The starting design is a 63-residue minibinder that lays two helices across a sheet of its target, an antibiotic biosynthesis monooxygenase from Bacteroidota. All structures and binding effects here come from prediction, not measurement.

Target: MKISWKWGAGLLLTVLSLNVHAQDANLKKLPSNQTSSFAVPDNSVTIIAWTQIKAGSEERVAKATRIMTDKIRKNEPGSLIFEAHQGSIAPGTIIFYEVFRDQAAFEIHKNSAHVKEWFQAIEGLTTTPMNVNLVNNFDTYTKK

Starting binder: PEFLTPDEAIEFLARRHDRASRKMLIILVEAIAGGRDFEFYKDDDGTWKLYALDDGEVYELED

The two are predicted to dock like this:
Amino acid sequence: MKISWKWGAGLLLTVLSLNVHAQDANLKKLPSNQTSSFAVPDNSVTIIAWTQIKAGSEERVAKATRIMTDKIRKNEPGSLIFEAHQGSIAPGTIIFYEVFRDQAAFEIHKNSAHVKEWFQAIEGLTTTPMNVNLVNNFDTYTKK
Amino acid sequence: PEFLTPDEAIEFLARRHDRASRKMLIILVEAIAGGRDFEFYKDDDGTWKLYALDDGEVYELED
């Protein structure tokens, strides 16, 4: 059933993920990390967001992003997951996968100084508006 | 096979929260941002697959 590359081969992740690889350092330390369920609160807010980085601005965006994620970890106890990924395909794409405990935690995040500082730091360094997809988990239902 | 739209695929992968689904979601988002043609579907063997039509690469979500 496997196609030309294996899931564990990591070709896409290693070849196409450049320069924001602070996340790759952690991934390299978890080679045996298996699929495991991660339970989130019923009212959690999940976001996937992305924008494209102007060619040559990758390091500046990565530095600004590390500053922001450090402040999220320190100041937002309601941020349950906050991952930043930067693709290797030019122009680069920065992608955020985010889970907040609830809507109030998400509002605290949106209104924070460190998020505002991030937008200020990346002003003029991206080529598209931020794409944001909001996904709520509390609507899960098993129909019989 | 059962195909999802791009928006359905994003929601499906994002709400699962496991590492494999997050990795596939990142692959999907990069494809969308790059304007690549792709399909996301549940194959007849019950596995979810992301197929990149432009280069024939297939990624599967293993349990």

The binder's first helix rests on target Trp50, Asn133 and Val135, and the loop after it sets His17 against target Phe38, Val40 and Thr46. The second helix covers target Ile48, Ile95 and Tyr97, with binder Arg22 forming a salt bridge to target Glu83. Mutated residues always belong to the binder.

## Candidate 1

Q: What follows from Glu11 to Arg, Arg19 to Leu and Lys49 to Ser? Only Glu11 has a steady contact, with target Val135.

A: Predicted affinity is about the same, and the start remains the running best. The pose shifts, and Leu19 meets target Gln34 while Arg11 only grazes Val135, perhaps an even trade.

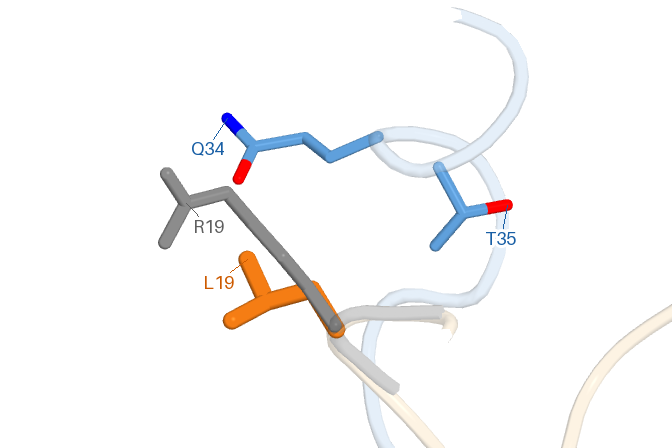
Arg19 to Leu near target Gln34 and Thr35, with the old side chain gray, the new one orange and the target blue. In every panel, a dashed line is a polar contact in that particular model; some don't hold up in repeat predictions, and the text doesn't count them.

## Candidate 2

Q: Arg22 touches target Glu83 and Tyr97, Ala33 touches target Gln52 and Thr93, Glu11 touches target Val135, and Ala20 is free. How do Glu11 to Asp, Ala20 to His, Arg22 to Tyr and Ala33 to Asp fare?

A: The candidate ranks far worse, and no reliable pose emerges. Removing the salt bridge's positive charge or crowding position 33 could be responsible.

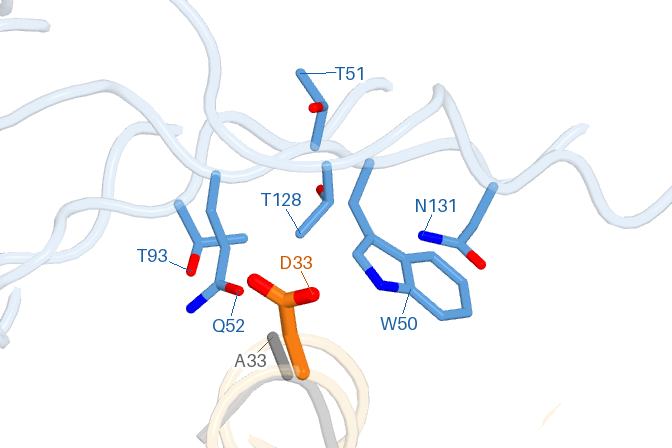
Ala33 to Asp, laid onto the earlier pose near target Trp50, Gln52 and Thr93.

## Candidate 3

Q: What about Leu25 to Met and Val58 to Pro? Leu25 lies against target Ile48 and Tyr97, while Val58 has no lasting partner.

A: Computed binding goes down sharply. Met25 keeps both contacts, but the pose moves and binder Val29 leaves target Ile48. Proline lacks a backbone NH and may disrupt the binder's fourth strand.

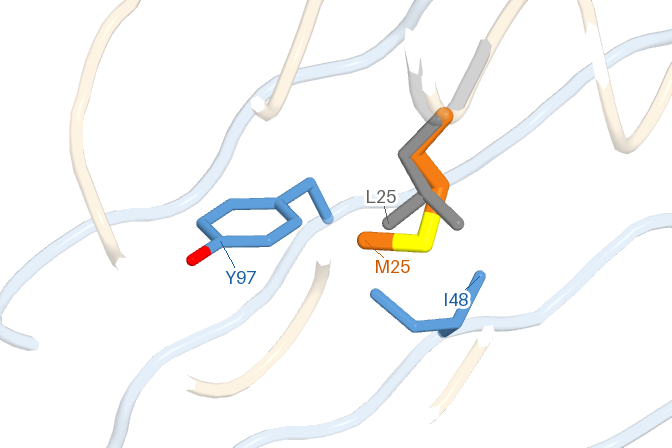
Leu25 to Met beside target Ile48 and Tyr97.

## Candidate 4

Q: The backbones of Ala14 and Ala33 hydrogen-bond to target Tyr97 and Gln52 respectively, and Val58 is free. What do Ala14 to Tyr, Ala33 to Ser and Val58 to Leu do?

A: Predicted affinity is much lower. Yet Tyr14 reaches target Thr46, Ile48 and Val135, Ser33 adds hydrogen bonds, and Leu58 pairs with the backbone of target Asn26 and Lys28. These gains leave the result unexplained, though the bulky ring may displace the helix.

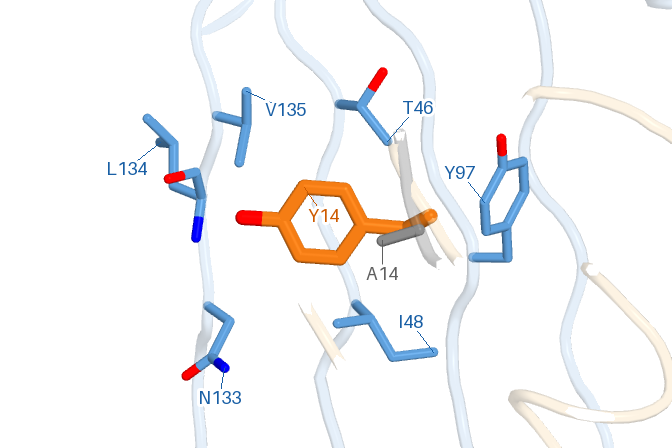
Ala14 to Tyr among target Thr46, Ile48, Tyr97 and Val135.

## Candidate 5

Q: How do Ile26 to Leu, Ala33 to Asp, Lys49 to Met and Tyr59 to Phe compare? Ile26 sits on target His85 and Ile95, Ala33 on target Gln52 and Thr93, and the others lack steady contacts.

A: This design is predicted to bind far worse. Leu26 keeps its partners, while Asp33 hydrogen-bonds to Gln52 and Thr93 and presses on target Trp50. Those bonds may not repay the cost of burying a charge.

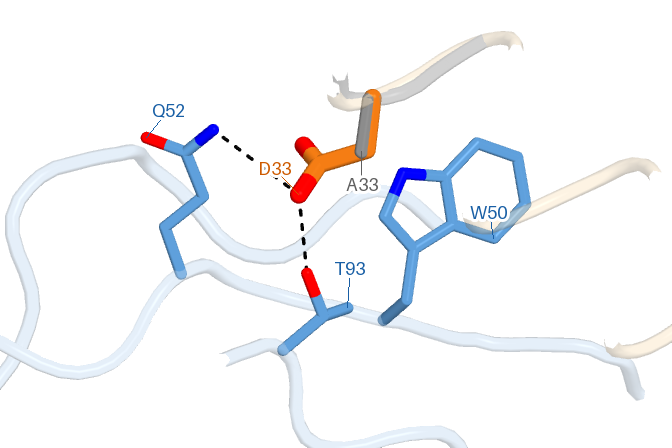
Ala33 to Asp against target Trp50, Gln52 and Thr93.

## Candidate 6

Q: Glu30 rests on target Ile95, and Glu62 has no regular partner. What comes of Glu30 to Asp and Glu62 to Pro?

A: Predicted affinity increases, and both mutations enter the running best. In a shifted pose, Asp30 meets target Gly87 and Ile89 and hydrogen-bonds to the backbone of Ser88, while Pro62 settles on target Leu30 and Ser32. The shorter acid plausibly suits a loop backbone better than a hydrophobic side chain, though either mutation could drive the gain.

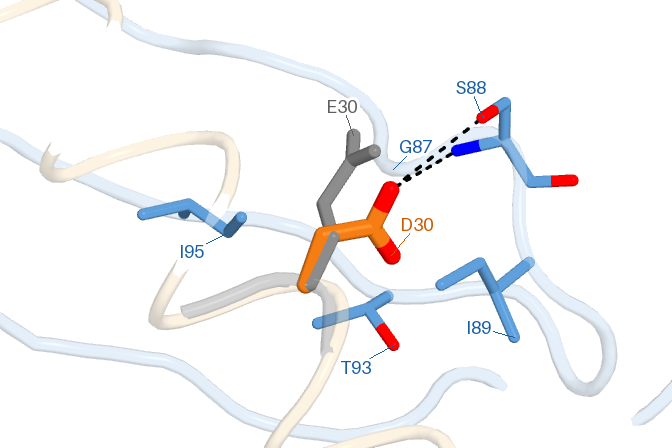
Glu30 to Asp near target Gly87, Ser88, Ile89 and Ile95.

## Candidate 7

Q: What happens with Ile10 to Tyr and Phe38 to Thr? Ile10 now touches target Asn133, and Phe38 makes no steady target contact.

A: The pair ranks worse. Tyr10 still touches Asn133, but binder Ala14 loses its bond to target Tyr97. The ring may nudge the first helix, or Thr38 may weaken the binder's fold.

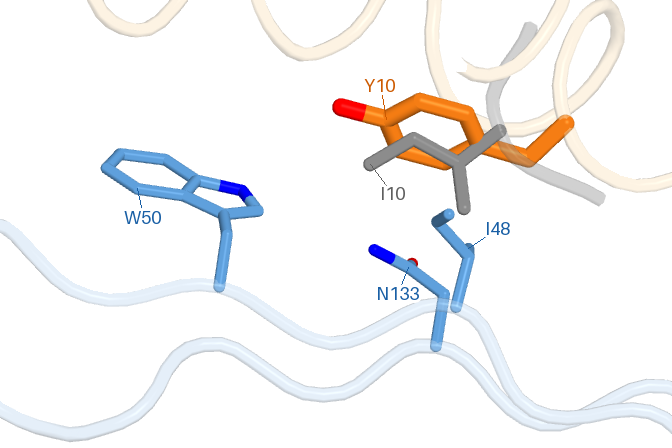
Ile10 to Tyr near target Ile48, Trp50 and Asn133.

## Candidate 8

Q: Where do Phe3 to Trp, Leu4 to Ile, Glu11 to Leu and Asp43 to Asn lead? Only Glu11 engages the target, at Val135.

A: Computed binding goes down. Leu11 stays on Val135, Asn43 brushes target Val20, and binder Tyr41 leaves target His21. These small changes offer no clear cause.

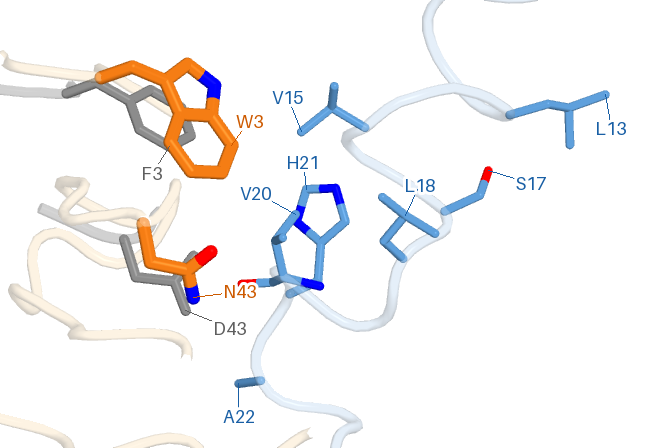
Phe3 to Trp and Asp43 to Asn, with target Leu18, Val20 and His21.

## Candidate 9

Q: Asp18 grazes target Ser36, Tyr59 lies on target Lys28, and Leu4 and Asp63 are free. What is the effect of Leu4 to Phe, Asp18 to Met, Tyr59 to Leu and Asp63 to Glu?

A: Predicted affinity decreases. Met18 gains target Thr35 and Ser37, and Leu59 keeps Lys28. However, binder Ala14 loses target Tyr97 and binder Pro62 loses target Ser32, which may outweigh the gains.

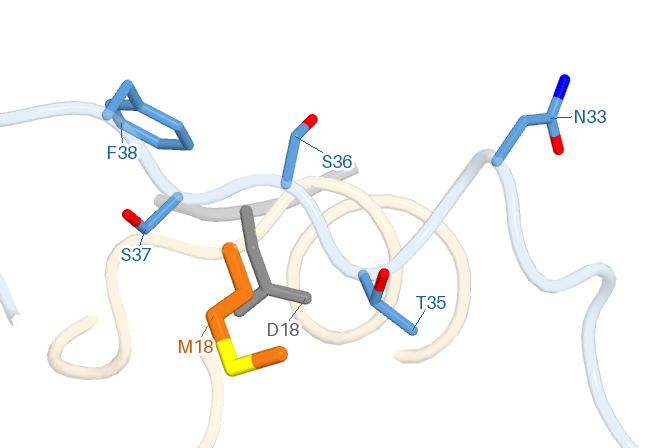
Asp18 to Met beside target Thr35, Ser36 and Ser37.

## Candidate 10

Q: How do Asp7 to Asn, Glu11 to Gln and Glu57 to Ile fare? Asp7 is free, Glu11 touches target Val135, and Glu57 forms a salt bridge with target Lys28.

A: The design is predicted to bind better, so all three carry forward. Gln11 keeps Val135, and Ile57 lies against Lys28 without the salt bridge. The contacts explain little, but shedding negative charge may help, and isoleucine generally favors strands.

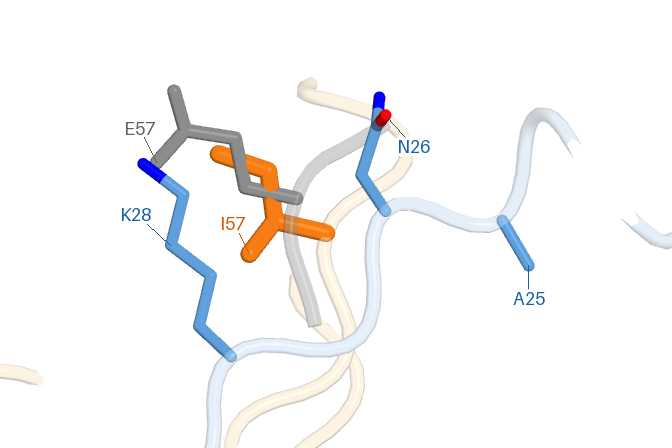
Glu57 to Ile near target Ala25, Asn26 and Lys28.

## Candidate 11

Q: What follows from Arg15 to Glu, Arg22 to Phe, Lys23 to Met and Glu39 to Ala? Arg15 skims the target around Val135, Arg22 pairs with target Glu83, Lys23 touches target Leu30, and Glu39 touches target Trp5.

A: Predicted affinity is far lower. Phe22 lies on target Glu83, His85 and Tyr97, Met23 adds target Pro31, and Ala39 lets go of Trp5. As with Tyr22, leaving Glu83 without a positive partner is a likely cost.

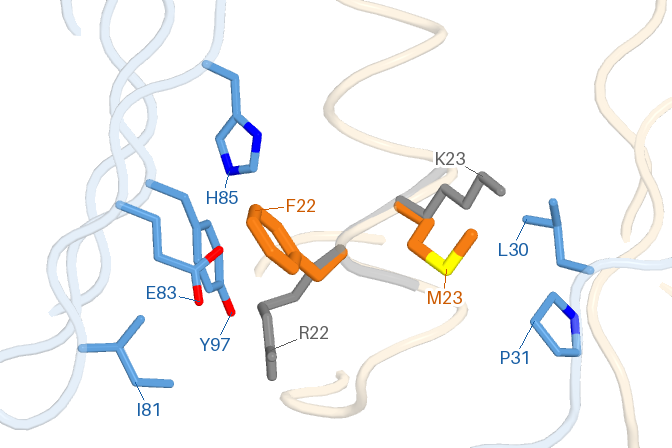
Arg22 to Phe and Lys23 to Met, with target Leu30, Pro31, Glu83, His85 and Tyr97.

## Candidate 12

Q: Arg15 skims target Val135, Leu25 covers target Ile48 and Tyr97, Arg36 touches target Ile89, and Glu39 touches target Trp5. What about Arg15 to Lys, Leu25 to Pro, Arg36 to Tyr and Glu39 to Pro?

A: It ranks far worse. Lys15 reaches target Tyr141 and Tyr36 keeps Ile89, but Pro25 hardly reaches its partners and Pro39 has none. The prolines probably distort their helix and strand.

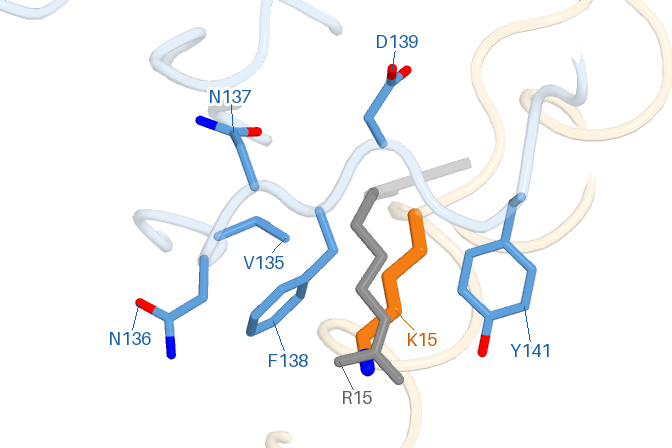
Arg15 to Lys near target Val135, Asp139 and Tyr141.

## Candidate 13

Q: What do Gln11 to Glu, Gly34 to Ala, Ile57 to Thr and Pro62 to Glu do? In order, the old residues touch target Val135, Gln52 and Ile89 (faintly), Lys28, and Leu30 and Ser32.

A: Computed binding goes down. Ala34 meets target Ile89 and Ala90 and Thr57 adds target Asn26, but Glu11 loosens from Val135 and Glu62 trades Ser32 for target Lys29. Restoring two acids may undo part of the earlier gains.

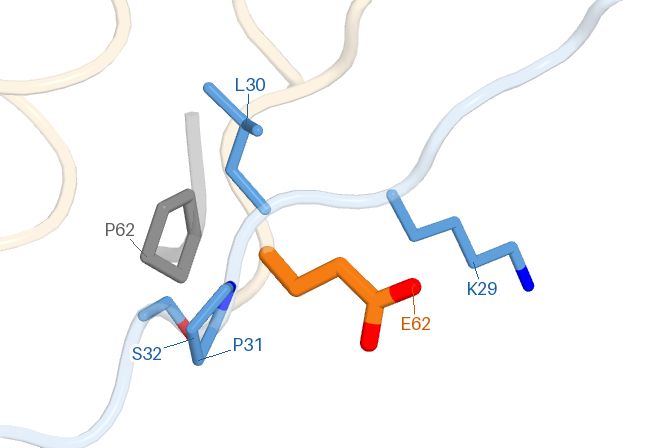
Pro62 to Glu beside target Lys29, Leu30 and Ser32.

## Candidate 14

Q: Val29 nestles among target Ile48, Trp50 and Ile95, Phe38 grazes target Trp5, and Tyr59 rests on target Lys28. How do Val29 to Thr, Phe38 to Trp and Tyr59 to Ala compare?

A: Predicted affinity decreases greatly. Thr29 keeps its neighbors but brings a hydroxyl into a hydrophobic patch, probably at a cost. Ala59 nearly loses Lys28, and binder Val58 drops its backbone bond to target Asn26.

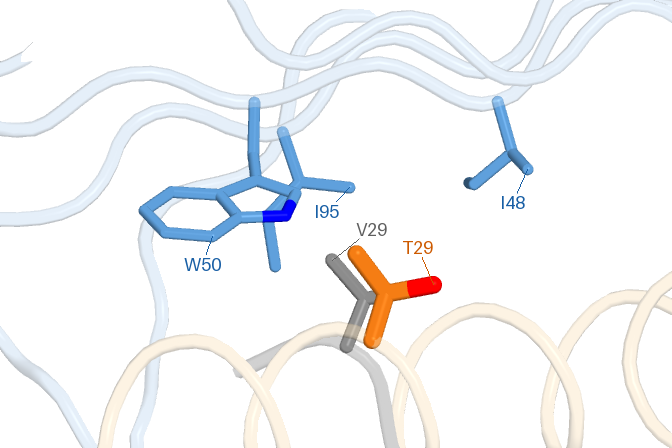
Val29 to Thr among target Ile48, Trp50 and Ile95.

## Candidate 15

Q: What comes of Arg15 to His, Ile32 to Leu and Ala33 to Leu? Arg15 and Ile32 lightly touch the target around Val135 and Trp50, while Ala33 holds target Gln52 and Thr93.

A: The candidate is predicted to bind worse. His15 bonds to the backbone of target Asn136, Leu32 has no steady partner, and Leu33 exchanges Gln52 and Thr93 for Trp50. Position 33 again appears short of room.

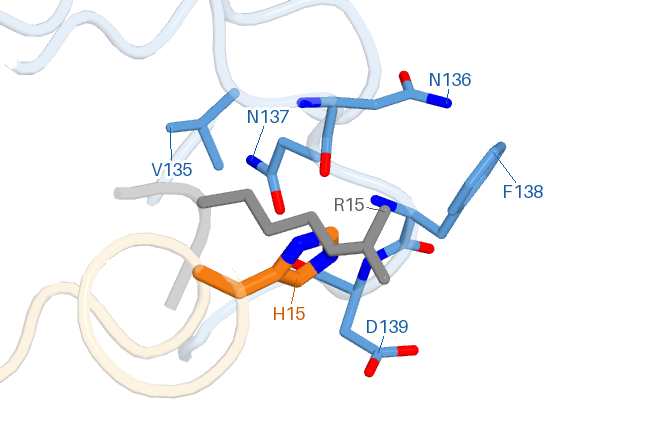
Arg15 to His near target Val135, Asn136 and Asn137.

## Candidate 16

Q: Where do Ala14 to Leu, Arg22 to Lys, Leu25 to Ala and Val58 to Ile lead? Ala14 touches target Tyr97 and Val135, Arg22 pairs with target Glu83, Leu25 covers target Ile48 and Tyr97, and Val58 runs along target Asn26 to Lys28.

A: Predicted affinity is higher, and all four join the running best. Leu14 spreads over target Thr46, Ile48, Tyr97, Leu134 and Val135, while Ala25 recedes, possibly making room for it. Lys22 preserves the salt bridge, and Ile58 keeps the strand pairing and adds target Ala25. No single mutation can be credited.

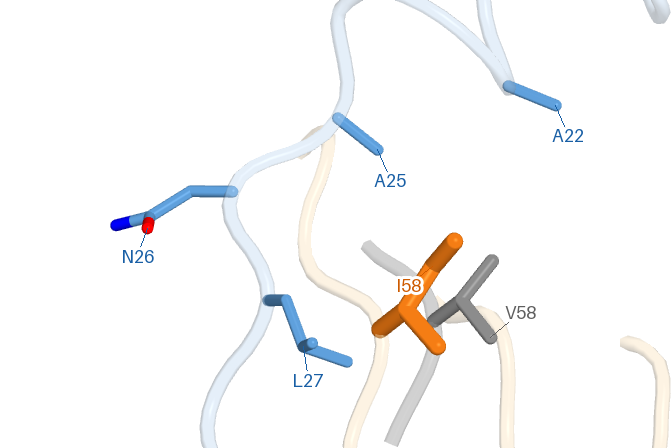
Val58 to Ile beside target Ala25, Asn26 and Leu27.

## Candidate 17

Q: What happens with Asn7 to Asp, Ala33 to Asp, Tyr51 to Met and Tyr59 to Arg? Asn7 hydrogen-bonds to target Asn133, Ala33 holds target Gln52 and Thr93, Tyr51 touches target His21 and Ala25, and Tyr59 touches target Lys28.

A: Computed binding goes down steeply. Asp7 loses its bond, Asp33 bonds to target Trp50 and Thr93, and Met51 moves to target Leu27. Binder Ile58 and Glu60 lose backbone bonds to Lys28, perhaps because Arg59 repels it.

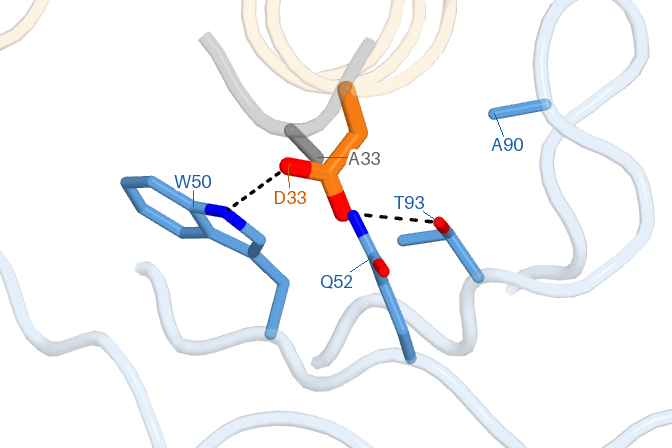
Ala33 to Asp near target Trp50, Gln52 and Thr93.

## What the target wants

Candidate 16 is the overall best, ranking far better than the start, with a confidently modelled interface.

Final binder: PEFLTPNEAIQFLLRRHDRASKKMAIILVDAIAGGRDFEFYKDDDGTWKLYALDDGIIYELPD

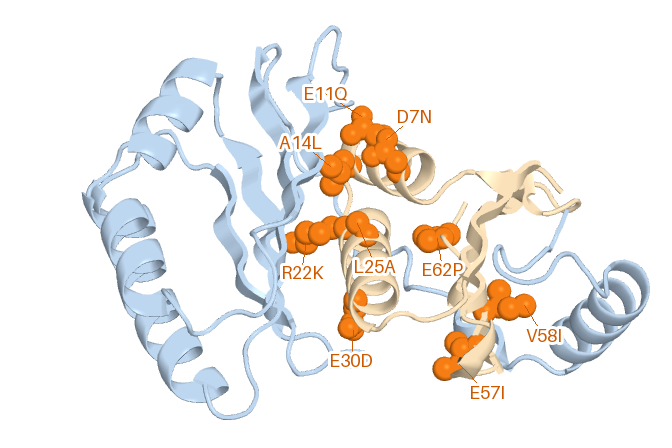
The final complex, with the target pale blue, the binder pale orange and the side chains changed from the start as orange spheres.

The predictions favor medium-sized hydrophobic side chains at binder positions 14, 26 and 29, covering target Ile48, Trp50, Ile95 and Tyr97, with alanine at 25 when leucine occupies 14. Around this core they favor a positive charge at binder 22 for target Glu83, aspartate at 30 for the backbone of target Ser88 to Ala90, and neutral amides at 7 and 11 for target Asn133. Binder His17, never mutated, holds target Phe38, Thr46 and Asn137.

A second contact surface pairs the binder's fourth strand with target Asn26 to Leu30. Here the preferred design has isoleucines at 57 and 58, tyrosine at 59 and proline in the loop at 62.

The predictions disfavor anything larger than alanine at binder 33, aromatic rings at 10, 14 or 22, a polar group at 29, and proline within the helices or strands. Because mutations came in groups, these are patterns rather than isolated effects, and extra contacts alone often fail to raise predicted affinity.